# Designing a minibinder for TsaE

The target, tRNA threonylcarbamoyladenosine biosynthesis protein TsaE from Pseudomonadota: MSVFDDTRKPFLPDEAATLALGAALARELRPGMVVFLEGDLGAGKTTLTRGLLHALGHTGRVKSPTYTLVEPYTVSNLYLYHFDLYRFHDPMEWEDAGFRDYFNPESICLIEWADKAEGLLPAPDLLIRLVPEGQGRRAEIVAATPLGTECLARLALN

The starting binder, a 65-residue minibinder: SLEESISRFEDYLDDVDFDPDEPLTLDEYIFLVDYFVDYENNQGVKITKEEMIIILIVVIIRRRR

The two are predicted to dock like this:
């Protein structure tokens, strides 16, 4: 797979499109995958996560865990961890909380503000950046590993 | 400008599916104020905690029904 095949850039005209991208990811993500969600406050990172979790059968609210740093989900027999690392600054809290163990072959990790924990995270399989464009968002999806490339190739985008 | 900060804060609340009727502790409200003030200052927008508290109160009241 060439470098040019590792990137897709769908346009998301509204919130429904962001939710639908999340739902599409839900169908293609596999245990062990790490996804970085990038973008400014309000860019739609949590909305995308909500679409993904709802497609996997979660029926409740999906909030960003800005205060708690991580929210675990068990949906469709998958372990999924949604991180928001905006307030994170102390590497010892990372180790004391045992967050390293959340990254394993049986889990899916969705990480907002991953740059706040640079050096503590595994390499992502996918990076998804939500960037304002006109009245909507451009989703820049980059595969960074062979597993990510396979996922991106299967992803239905319209 | 202050209007731009209000708009970004409302976008944030929509993104995180904030429920203005769900009770939060005082500490959680203080954290939210500090979180947004820190974000705006990192973007070069000077906003005080007092200004952000006012924004939070006004926006939450408008969203309650």
């Amino acid at each position: 797979m060439s470098v040019f095949d590792d990137t897709r850039k769908p346009f998301l005209p509204d919130e429904a499109a962001t939710l639908a991208l999340g739902a599409a990811l839900a169908r293609e993500l596999r245990p062990g995958m790490v996804v970085f969600l990038e973008g400014d406050l309000g860019a739609g990172k949590t909305t995308l996560t909500r679409g993904l979790l709802h497609a996997l059968g979660h029926t409740g609210r999906v909030k960003s865990p800005t205060y708690t740093l991580v929210e675990p989900y068990t949906v469709s027999n998958l372990y999924l961890y949604h991180f928001d690392l905006y307030r994170f600054h102390d590497p010892m809290e990372w180790e004391d909380a045992g967050f390293r163990d959340y990254f394993n072959p049986e889990s899916i990790c969705l990480i907002e503000w991953a740059d706040k924990a640079e050096g503590l995270l595994p390499a992502p399989d996918l990076l998804i950046r939500l960037v304002p464009e006109g009245q909507g968002r451009r989703a820049e999806i980059v595969a960074a590993t062979p597993l990510g490339t396979e996922c991106l190739a299967r992803l239905a985008l319209n | 400008s202050l209007e731009e900060s209000i708009s970004r804060f409302e976008d944030y609340l929509d993104d995180v599916d904030f429920d203005p009727d769900e009770p939060l502790t005082l500490d959680e409200y203080i954290f939210l104020v500090d979180y947004f003030v820190d974000y705006e200052n990192n973007q070069g927008v000077k906003i005080t905690k007092e200004e952000m508290i006012i924004i939070l109160i006004v926006v939450i009241i408008r969203r309650r029904r």

The site spans the target's loop from Asp40 to Gly44, the following helix with Thr46, Thr47 and Arg50, the loop from Arg61 to Tyr67, and a patch around Tyr86, Arg87 and Trp113. Each variant is compared with the template, the best design so far. All structures and binding effects here are predictions, not measurements, and may be mistaken.

## The second helix and the approach to it

Problem: What do p.Tyr35Asp and p.Tyr39Val do in the binder's second helix?

Solution: The pair is computed to be unfavorable. The template's tyrosines both rest against target Leu41 and Tyr86, and Tyr39 also reaches target Trp113. Smaller side chains probably cannot cover this largely hydrophobic surface, although the variant's pose is too uncertain to confirm that.

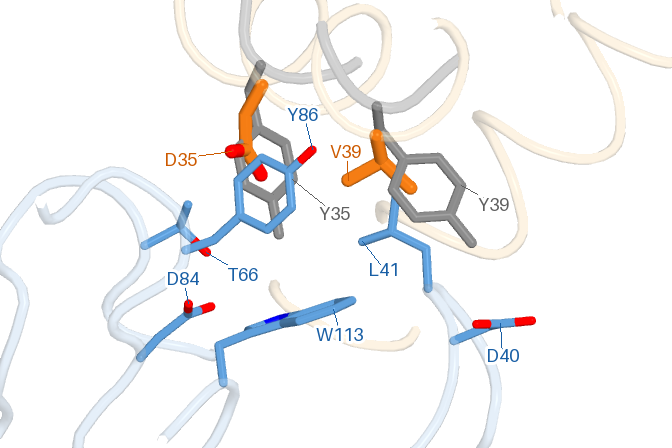
Swaps p.Tyr35Asp and p.Tyr39Val, laid onto the template's pose near target Leu41, Tyr86 and Trp113, with old side chains gray, new ones orange and target residues blue. In every panel, a dashed line is a polar contact in that particular model; the discussion ignores those that don't recur across predictions.

Problem: How does the binder fare with p.Phe18Leu in the loop after its first helix and p.Asp38Leu in its second helix?

Solution: It is expected to be a weaker binder. Binder Phe18 only grazes target Arg61, but binder Asp38 hydrogen-bonds to target Tyr86, which a leucine side chain cannot do. That loss is a plausible cause, though no reliable pose emerges.

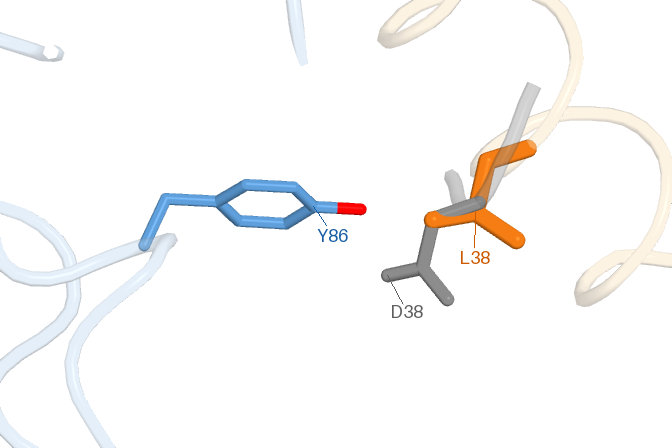
Swap p.Asp38Leu beside target Tyr86.

Problem: What follows from p.Tyr12Phe in the first helix together with p.Phe18Asp?

Solution: This variant is expected to be a much stronger binder and becomes the template. Binder Phe12 lies against target Leu41, as the tyrosine did, while binder Asp18 sits near the like-charged target Glu15, hardly an obvious advantage. Elsewhere, binder Asp15 gains hydrogen bonds to the backbone of target Gly44 and Lys45. Better seating of that aspartate may explain the gain, but neither swap can be credited alone.

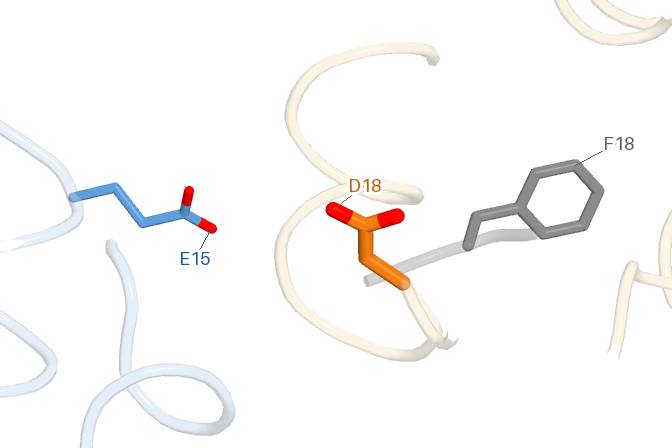
Swap p.Phe18Asp near target Glu15, with the old binder laid onto the new pose.

Problem: What happens when the same loop position changes again, through p.Asp18Pro?

Solution: The swap is computed to be favorable and is carried forward. Proline removes the negative charge near target Glu15 and nestles against target Arg50. Relief of repulsion, and perhaps a stiffer loop, seem to outweigh the salt bridges that binder Glu28 loses to target Arg61 and Lys63.

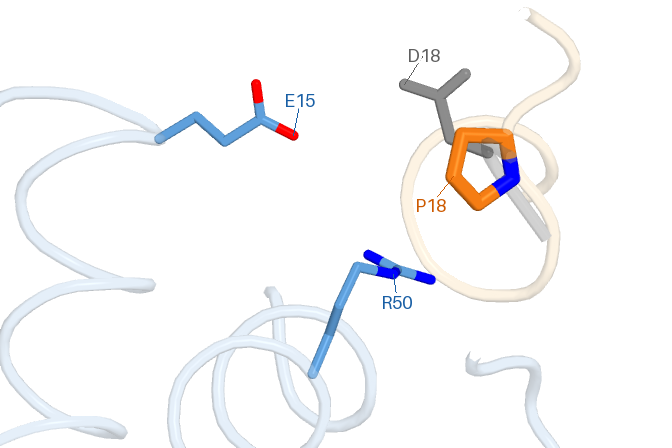
Swap p.Asp18Pro with target Glu15 and Arg50.

Problem: Does the template gain or lose from p.Ser5Pro in the first helix, with p.Phe31His and p.Leu32Tyr in the second?

Solution: The result is expected to be a stronger binder, and all three swaps stay. Binder His31 keeps the phenylalanine's packing against target Thr66 and Tyr67 and adds a hydrogen bond to Thr66. Binder Tyr32 only brushes the target, and Pro5 makes no lasting contact. The new bond is a possible cause, but the swaps' contributions cannot be separated.

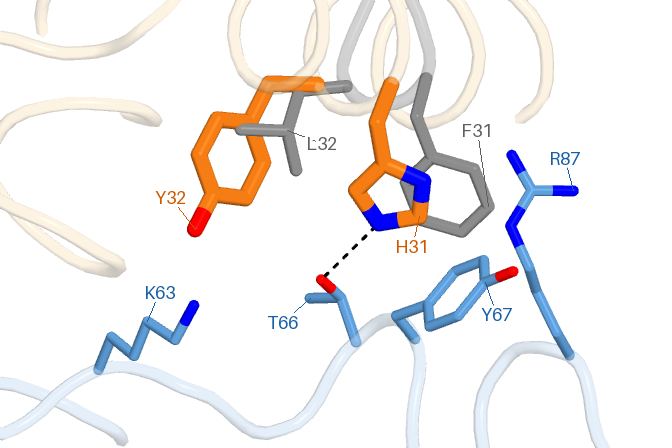
Swaps p.Phe31His and p.Leu32Tyr among target Lys63, Thr66, Tyr67 and Arg87.

## The binder's loop and the surrounding helices

Problem: How do p.Asp17Tyr in the loop and p.Asp38Glu in the second helix compare with the template?

Solution: They are computed to be strongly unfavorable. At binder position 17, a salt bridge to target Arg61 gives way to a hydrogen bond and packing. The longer binder Glu38 reaches target Arg87 but loses the hydrogen bond to target Tyr86, as does the backbone of binder Tyr39. The new contacts apparently do not repay these losses.

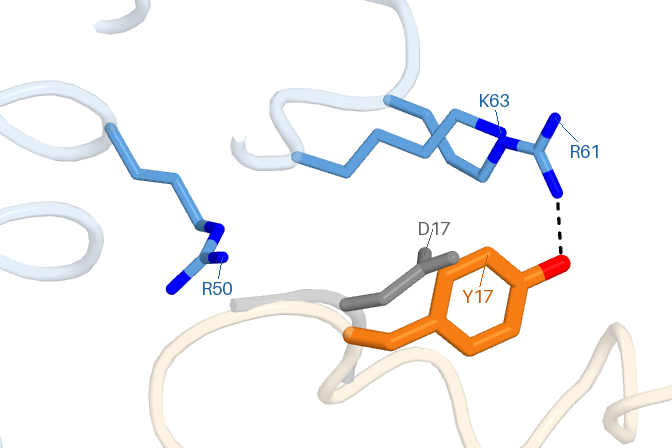
Swap p.Asp17Tyr near target Arg50, Arg61 and Lys63.

Problem: What is the effect of p.Asn41His in the second helix and p.Met52Tyr in the third?

Solution: The pair is computed to be neutral, so the template stays. Neither binder position has a lasting contact with the target before or after, which probably explains the tolerance.

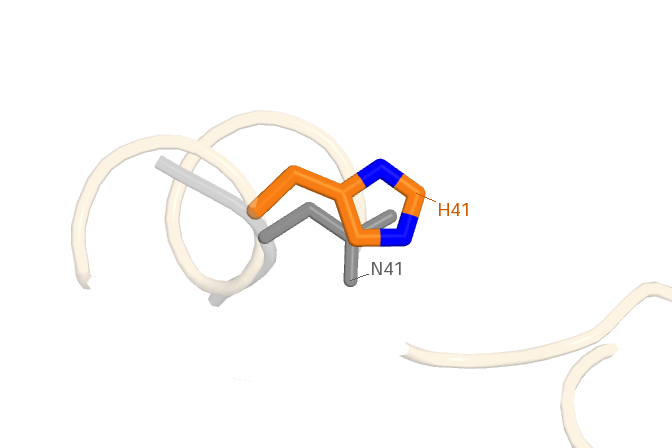
Swap p.Asn41His, with no target residue close enough to draw.

Problem: Where do p.Glu22Lys in the loop, p.Val33Leu in the second helix and p.Glu50Lys in the third leave the design?

Solution: Predicted binding is about the same, and the swaps are not kept. In this template, binder Glu22 only skims target Arg61, so reversing its charge seems to forfeit little. The other two positions stay clear of the target.

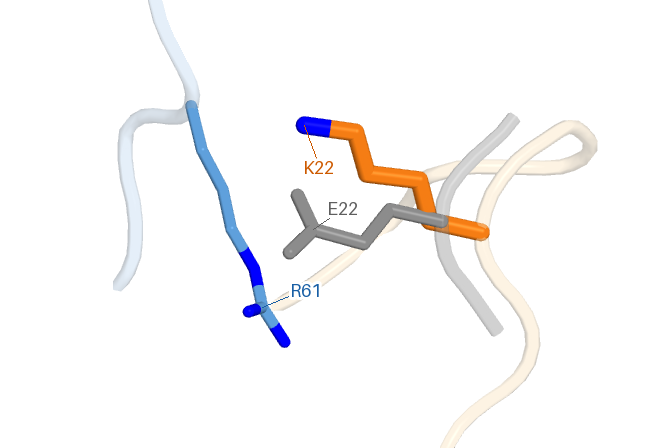
Swap p.Glu22Lys near target Arg61.

Problem: What comes of p.Val16Thr at the end of the first helix, with p.Phe36Tyr and p.Tyr39Gln in the second?

Solution: The variant is expected to be a far weaker binder. Binder Thr16 preserves the contacts with target Ser64, and binder Tyr36 still meets target Leu41. Binder Gln39 retains much of the tyrosine's packing but loses its contact with target Asp40, including a hydrogen bond. The missing phenol ring is the leading suspect, though the other swaps may contribute.

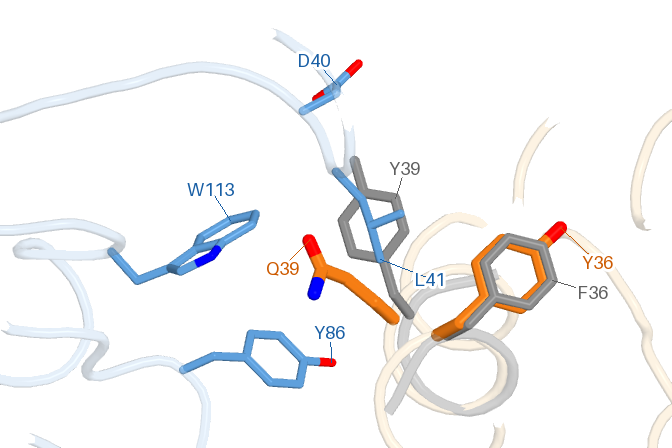
Swaps p.Tyr39Gln and p.Phe36Tyr with target Asp40, Leu41, Tyr86 and Trp113.

Problem: How does the loop respond to p.Asp17Glu and p.Glu22Tyr?

Solution: Together they are computed to be highly unfavorable. Binder Glu17 keeps the salt bridge to target Arg61, and binder Tyr22 leans on that arginine. However, binder Val16 loses its backbone hydrogen bond to target Ser64. The larger side chains may displace the start of the loop, so preserving charge is apparently not enough.

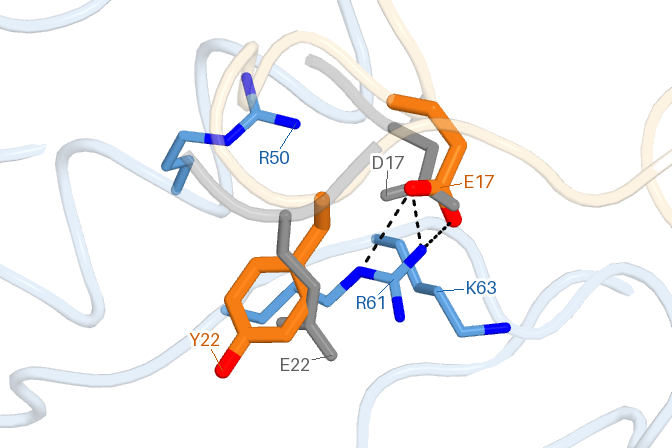
Swaps p.Asp17Glu and p.Glu22Tyr near target Arg50, Arg61 and Lys63.

Problem: What does p.Ile61Lys do in the third helix?

Solution: It is computed to make essentially no difference and is left out. Neither side chain engages the target steadily, so the added charge presumably has little to act on.

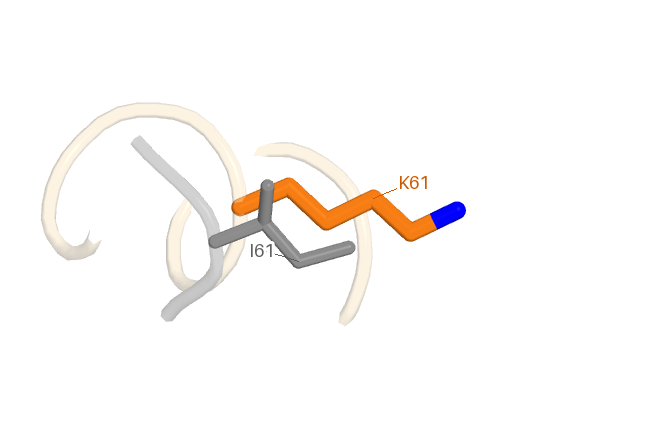
Swap p.Ile61Lys, with no target residue within drawing range.

Problem: How do p.His31Tyr and p.Asp38Ile affect the second helix?

Solution: A much weaker binder is expected. Binder Tyr31 still covers target Thr66 and Tyr67, though its hydrogen bond moves to the Thr66 backbone. Binder Ile38 cannot hydrogen-bond to target Tyr86 and scarcely reaches it, and binder Tyr39 loses its backbone bond there too. Leucine, glutamate and isoleucine at position 38 all appear in losing variants, suggesting that a short polar side chain fits best, although none is tested alone.

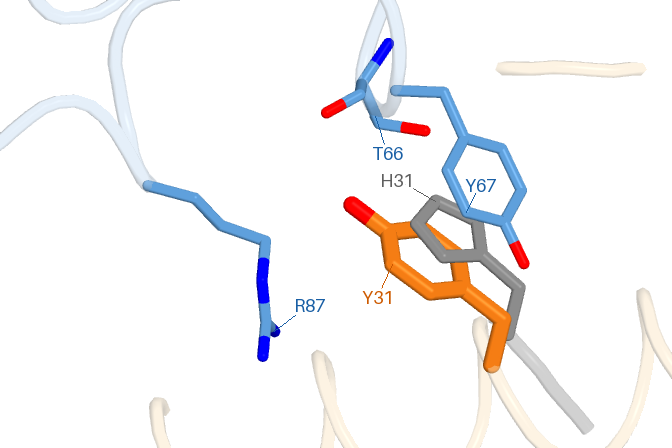
Swap p.His31Tyr with target Thr66, Tyr67 and Arg87.

## Around the target's glycine-rich loop, Arg61 and Thr66

Problem: What results from p.Asp11Ile in the first helix and p.Asp19Tyr in the loop?

Solution: The pair is computed to be favorable and gives the new template. Both aspartates made only glancing contact. Binder Ile11 now settles against target Gly42. Binder Tyr19 lies along target Arg61, Val62 and Lys63, hydrogen-bonding to target Arg50 and the Val62 backbone. Binder Asp17 shifts its salt bridge to target Lys63, and binder Asp21 takes up Arg61. Tyrosine's broad ring and polar tip seem well suited here, though isoleucine may share the credit.

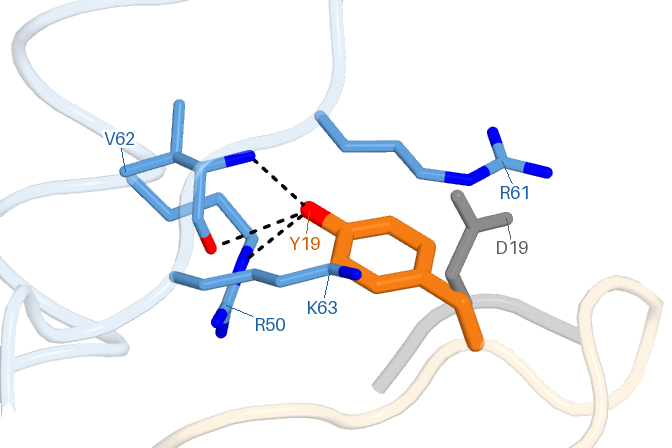
Swap p.Asp19Tyr with target Arg50, Arg61, Val62 and Lys63.

Problem: What do p.Phe12Leu and p.Asp15Gly do in the first helix?

Solution: They are computed to be very unfavorable. Binder Leu12 still contacts target Leu41, but glycine erases the hydrogen bonds from binder Asp15 to the target backbone between Gly44 and Thr47. Glycine-rich loops like this one often cradle phosphate with their backbone NH groups, and a carboxylate can fill that role. Losing it is the likeliest cause.

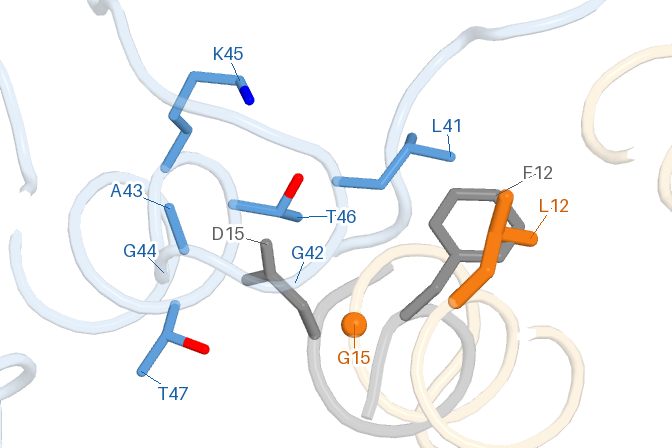
Swaps p.Asp15Gly and p.Phe12Leu along target Leu41 to Thr47.

Problem: How does p.His31Gln fare alone in the second helix?

Solution: The swap is computed to be neutral and is not adopted. Binder Gln31 keeps contact with target Tyr67 and a backbone hydrogen bond to target Arg87, but lets go of target Thr66. The histidine's bond to Thr66 therefore appears dispensable in this template.

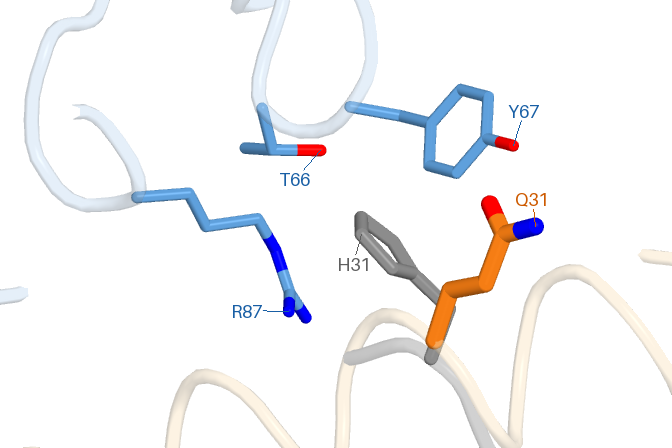
Swap p.His31Gln near target Thr66, Tyr67 and Arg87.

Problem: What does p.Asp17Tyr do by itself in the current loop?

Solution: The variant is expected to be a weaker binder. The tyrosine hydrogen-bonds to target Arg61 but forfeits the salt bridge to target Lys63. Binder Val16 also loses its backbone bond to target Ser64, and binder Asp21 its bridge to Arg61. Together with the Glu17 variant, this suggests that the position prefers a side chain both acidic and short.

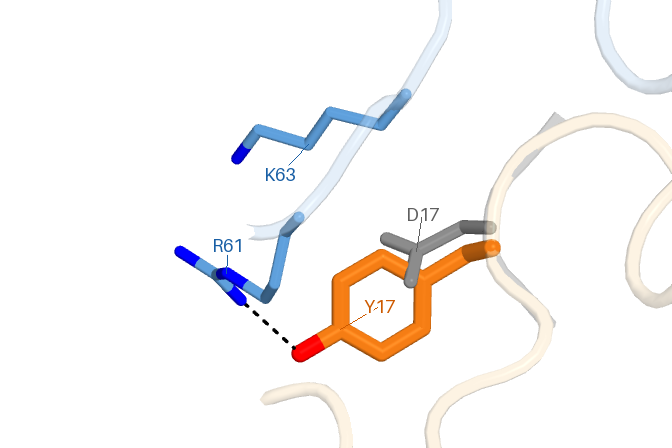
Swap p.Asp17Tyr beside target Arg61 and Lys63.

Problem: What is the outcome of p.Tyr19Asp with p.Glu22Asp in the loop?

Solution: The combination is computed to be unfavorable. Binder Asp19 holds none of the tyrosine's contacts. The shorter binder Asp22 keeps a salt bridge to target Arg61 but loses the one Glu22 makes to target Lys63 in this template. Extra negative charge seems a poor substitute for close fit, even beside a basic surface.

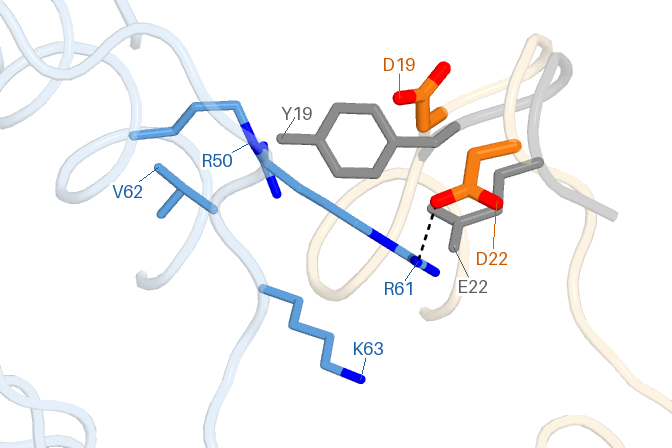
Swaps p.Tyr19Asp and p.Glu22Asp near target Arg50, Arg61, Val62 and Lys63.

Problem: And what about p.Tyr19Leu with p.Glu22Asp?

Solution: This too is expected to be a weaker binder, so the template stays. Neither new side chain contacts the target steadily. Hydrophobic bulk apparently cannot replace tyrosine's reach and hydrogen bonding, although both variants that remove it also shorten binder Glu22, leaving the cause shared or uncertain.

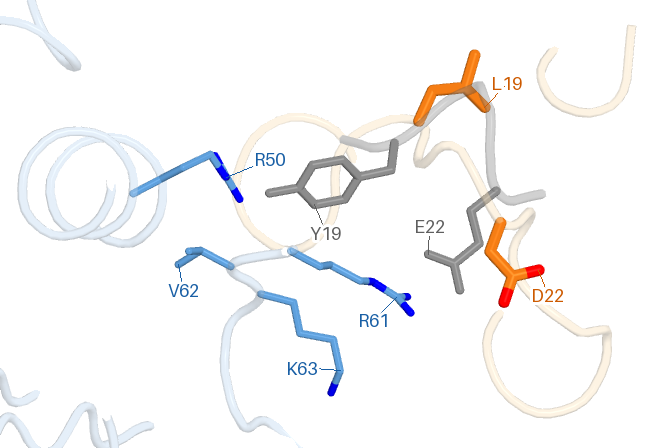
Swaps p.Tyr19Leu and p.Glu22Asp near target Arg50, Arg61, Val62 and Lys63.

## What TsaE wants from a binder

The best design overall: SLEEPISRFEIFLDDVDPYPDEPLTLDEYIHYVDYFVDYENNQGVKITKEEMIIILIVVIIRRRR

It carries p.Ser5Pro, p.Asp11Ile, p.Tyr12Phe, p.Phe18Pro, p.Asp19Tyr, p.Phe31His and p.Leu32Tyr. It is expected to be a far stronger binder than the start, and its interface is modelled with confidence.

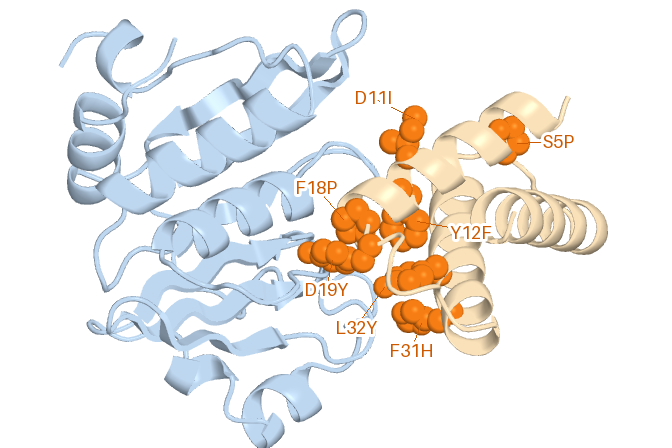
The final complex, with the target pale blue, the binder pale orange and side chains that differ from the start as orange spheres.

The predictions favor an aspartate at binder position 15, cradled by the target backbone from Gly44 to Thr47, with hydrophobic Ile11 and Phe12 against target Gly42 and Leu41. In the binder's loop, they favor short, acidic Asp17 facing target Lys63, Pro18 against target Arg50, and Tyr19 along target Arg61 to Lys63, supported by binder Asp21 and Glu22.

In the second helix, they favor tyrosines at 35 and 39 over target Leu41, Tyr86 and Trp113, and Asp38 bonded to target Tyr86. Binder position 31 accepts histidine or glutamine, and the tested third-helix positions matter little.

They disfavor removing the Asp15 carboxylate, shrinking the interface tyrosines, enlarging Asp17 or Asp38, and placing negative charge near target Glu15. Most of these preferences rest on combined swaps; those at binder positions 17 and 18, and the tolerance at 31, have the most direct support.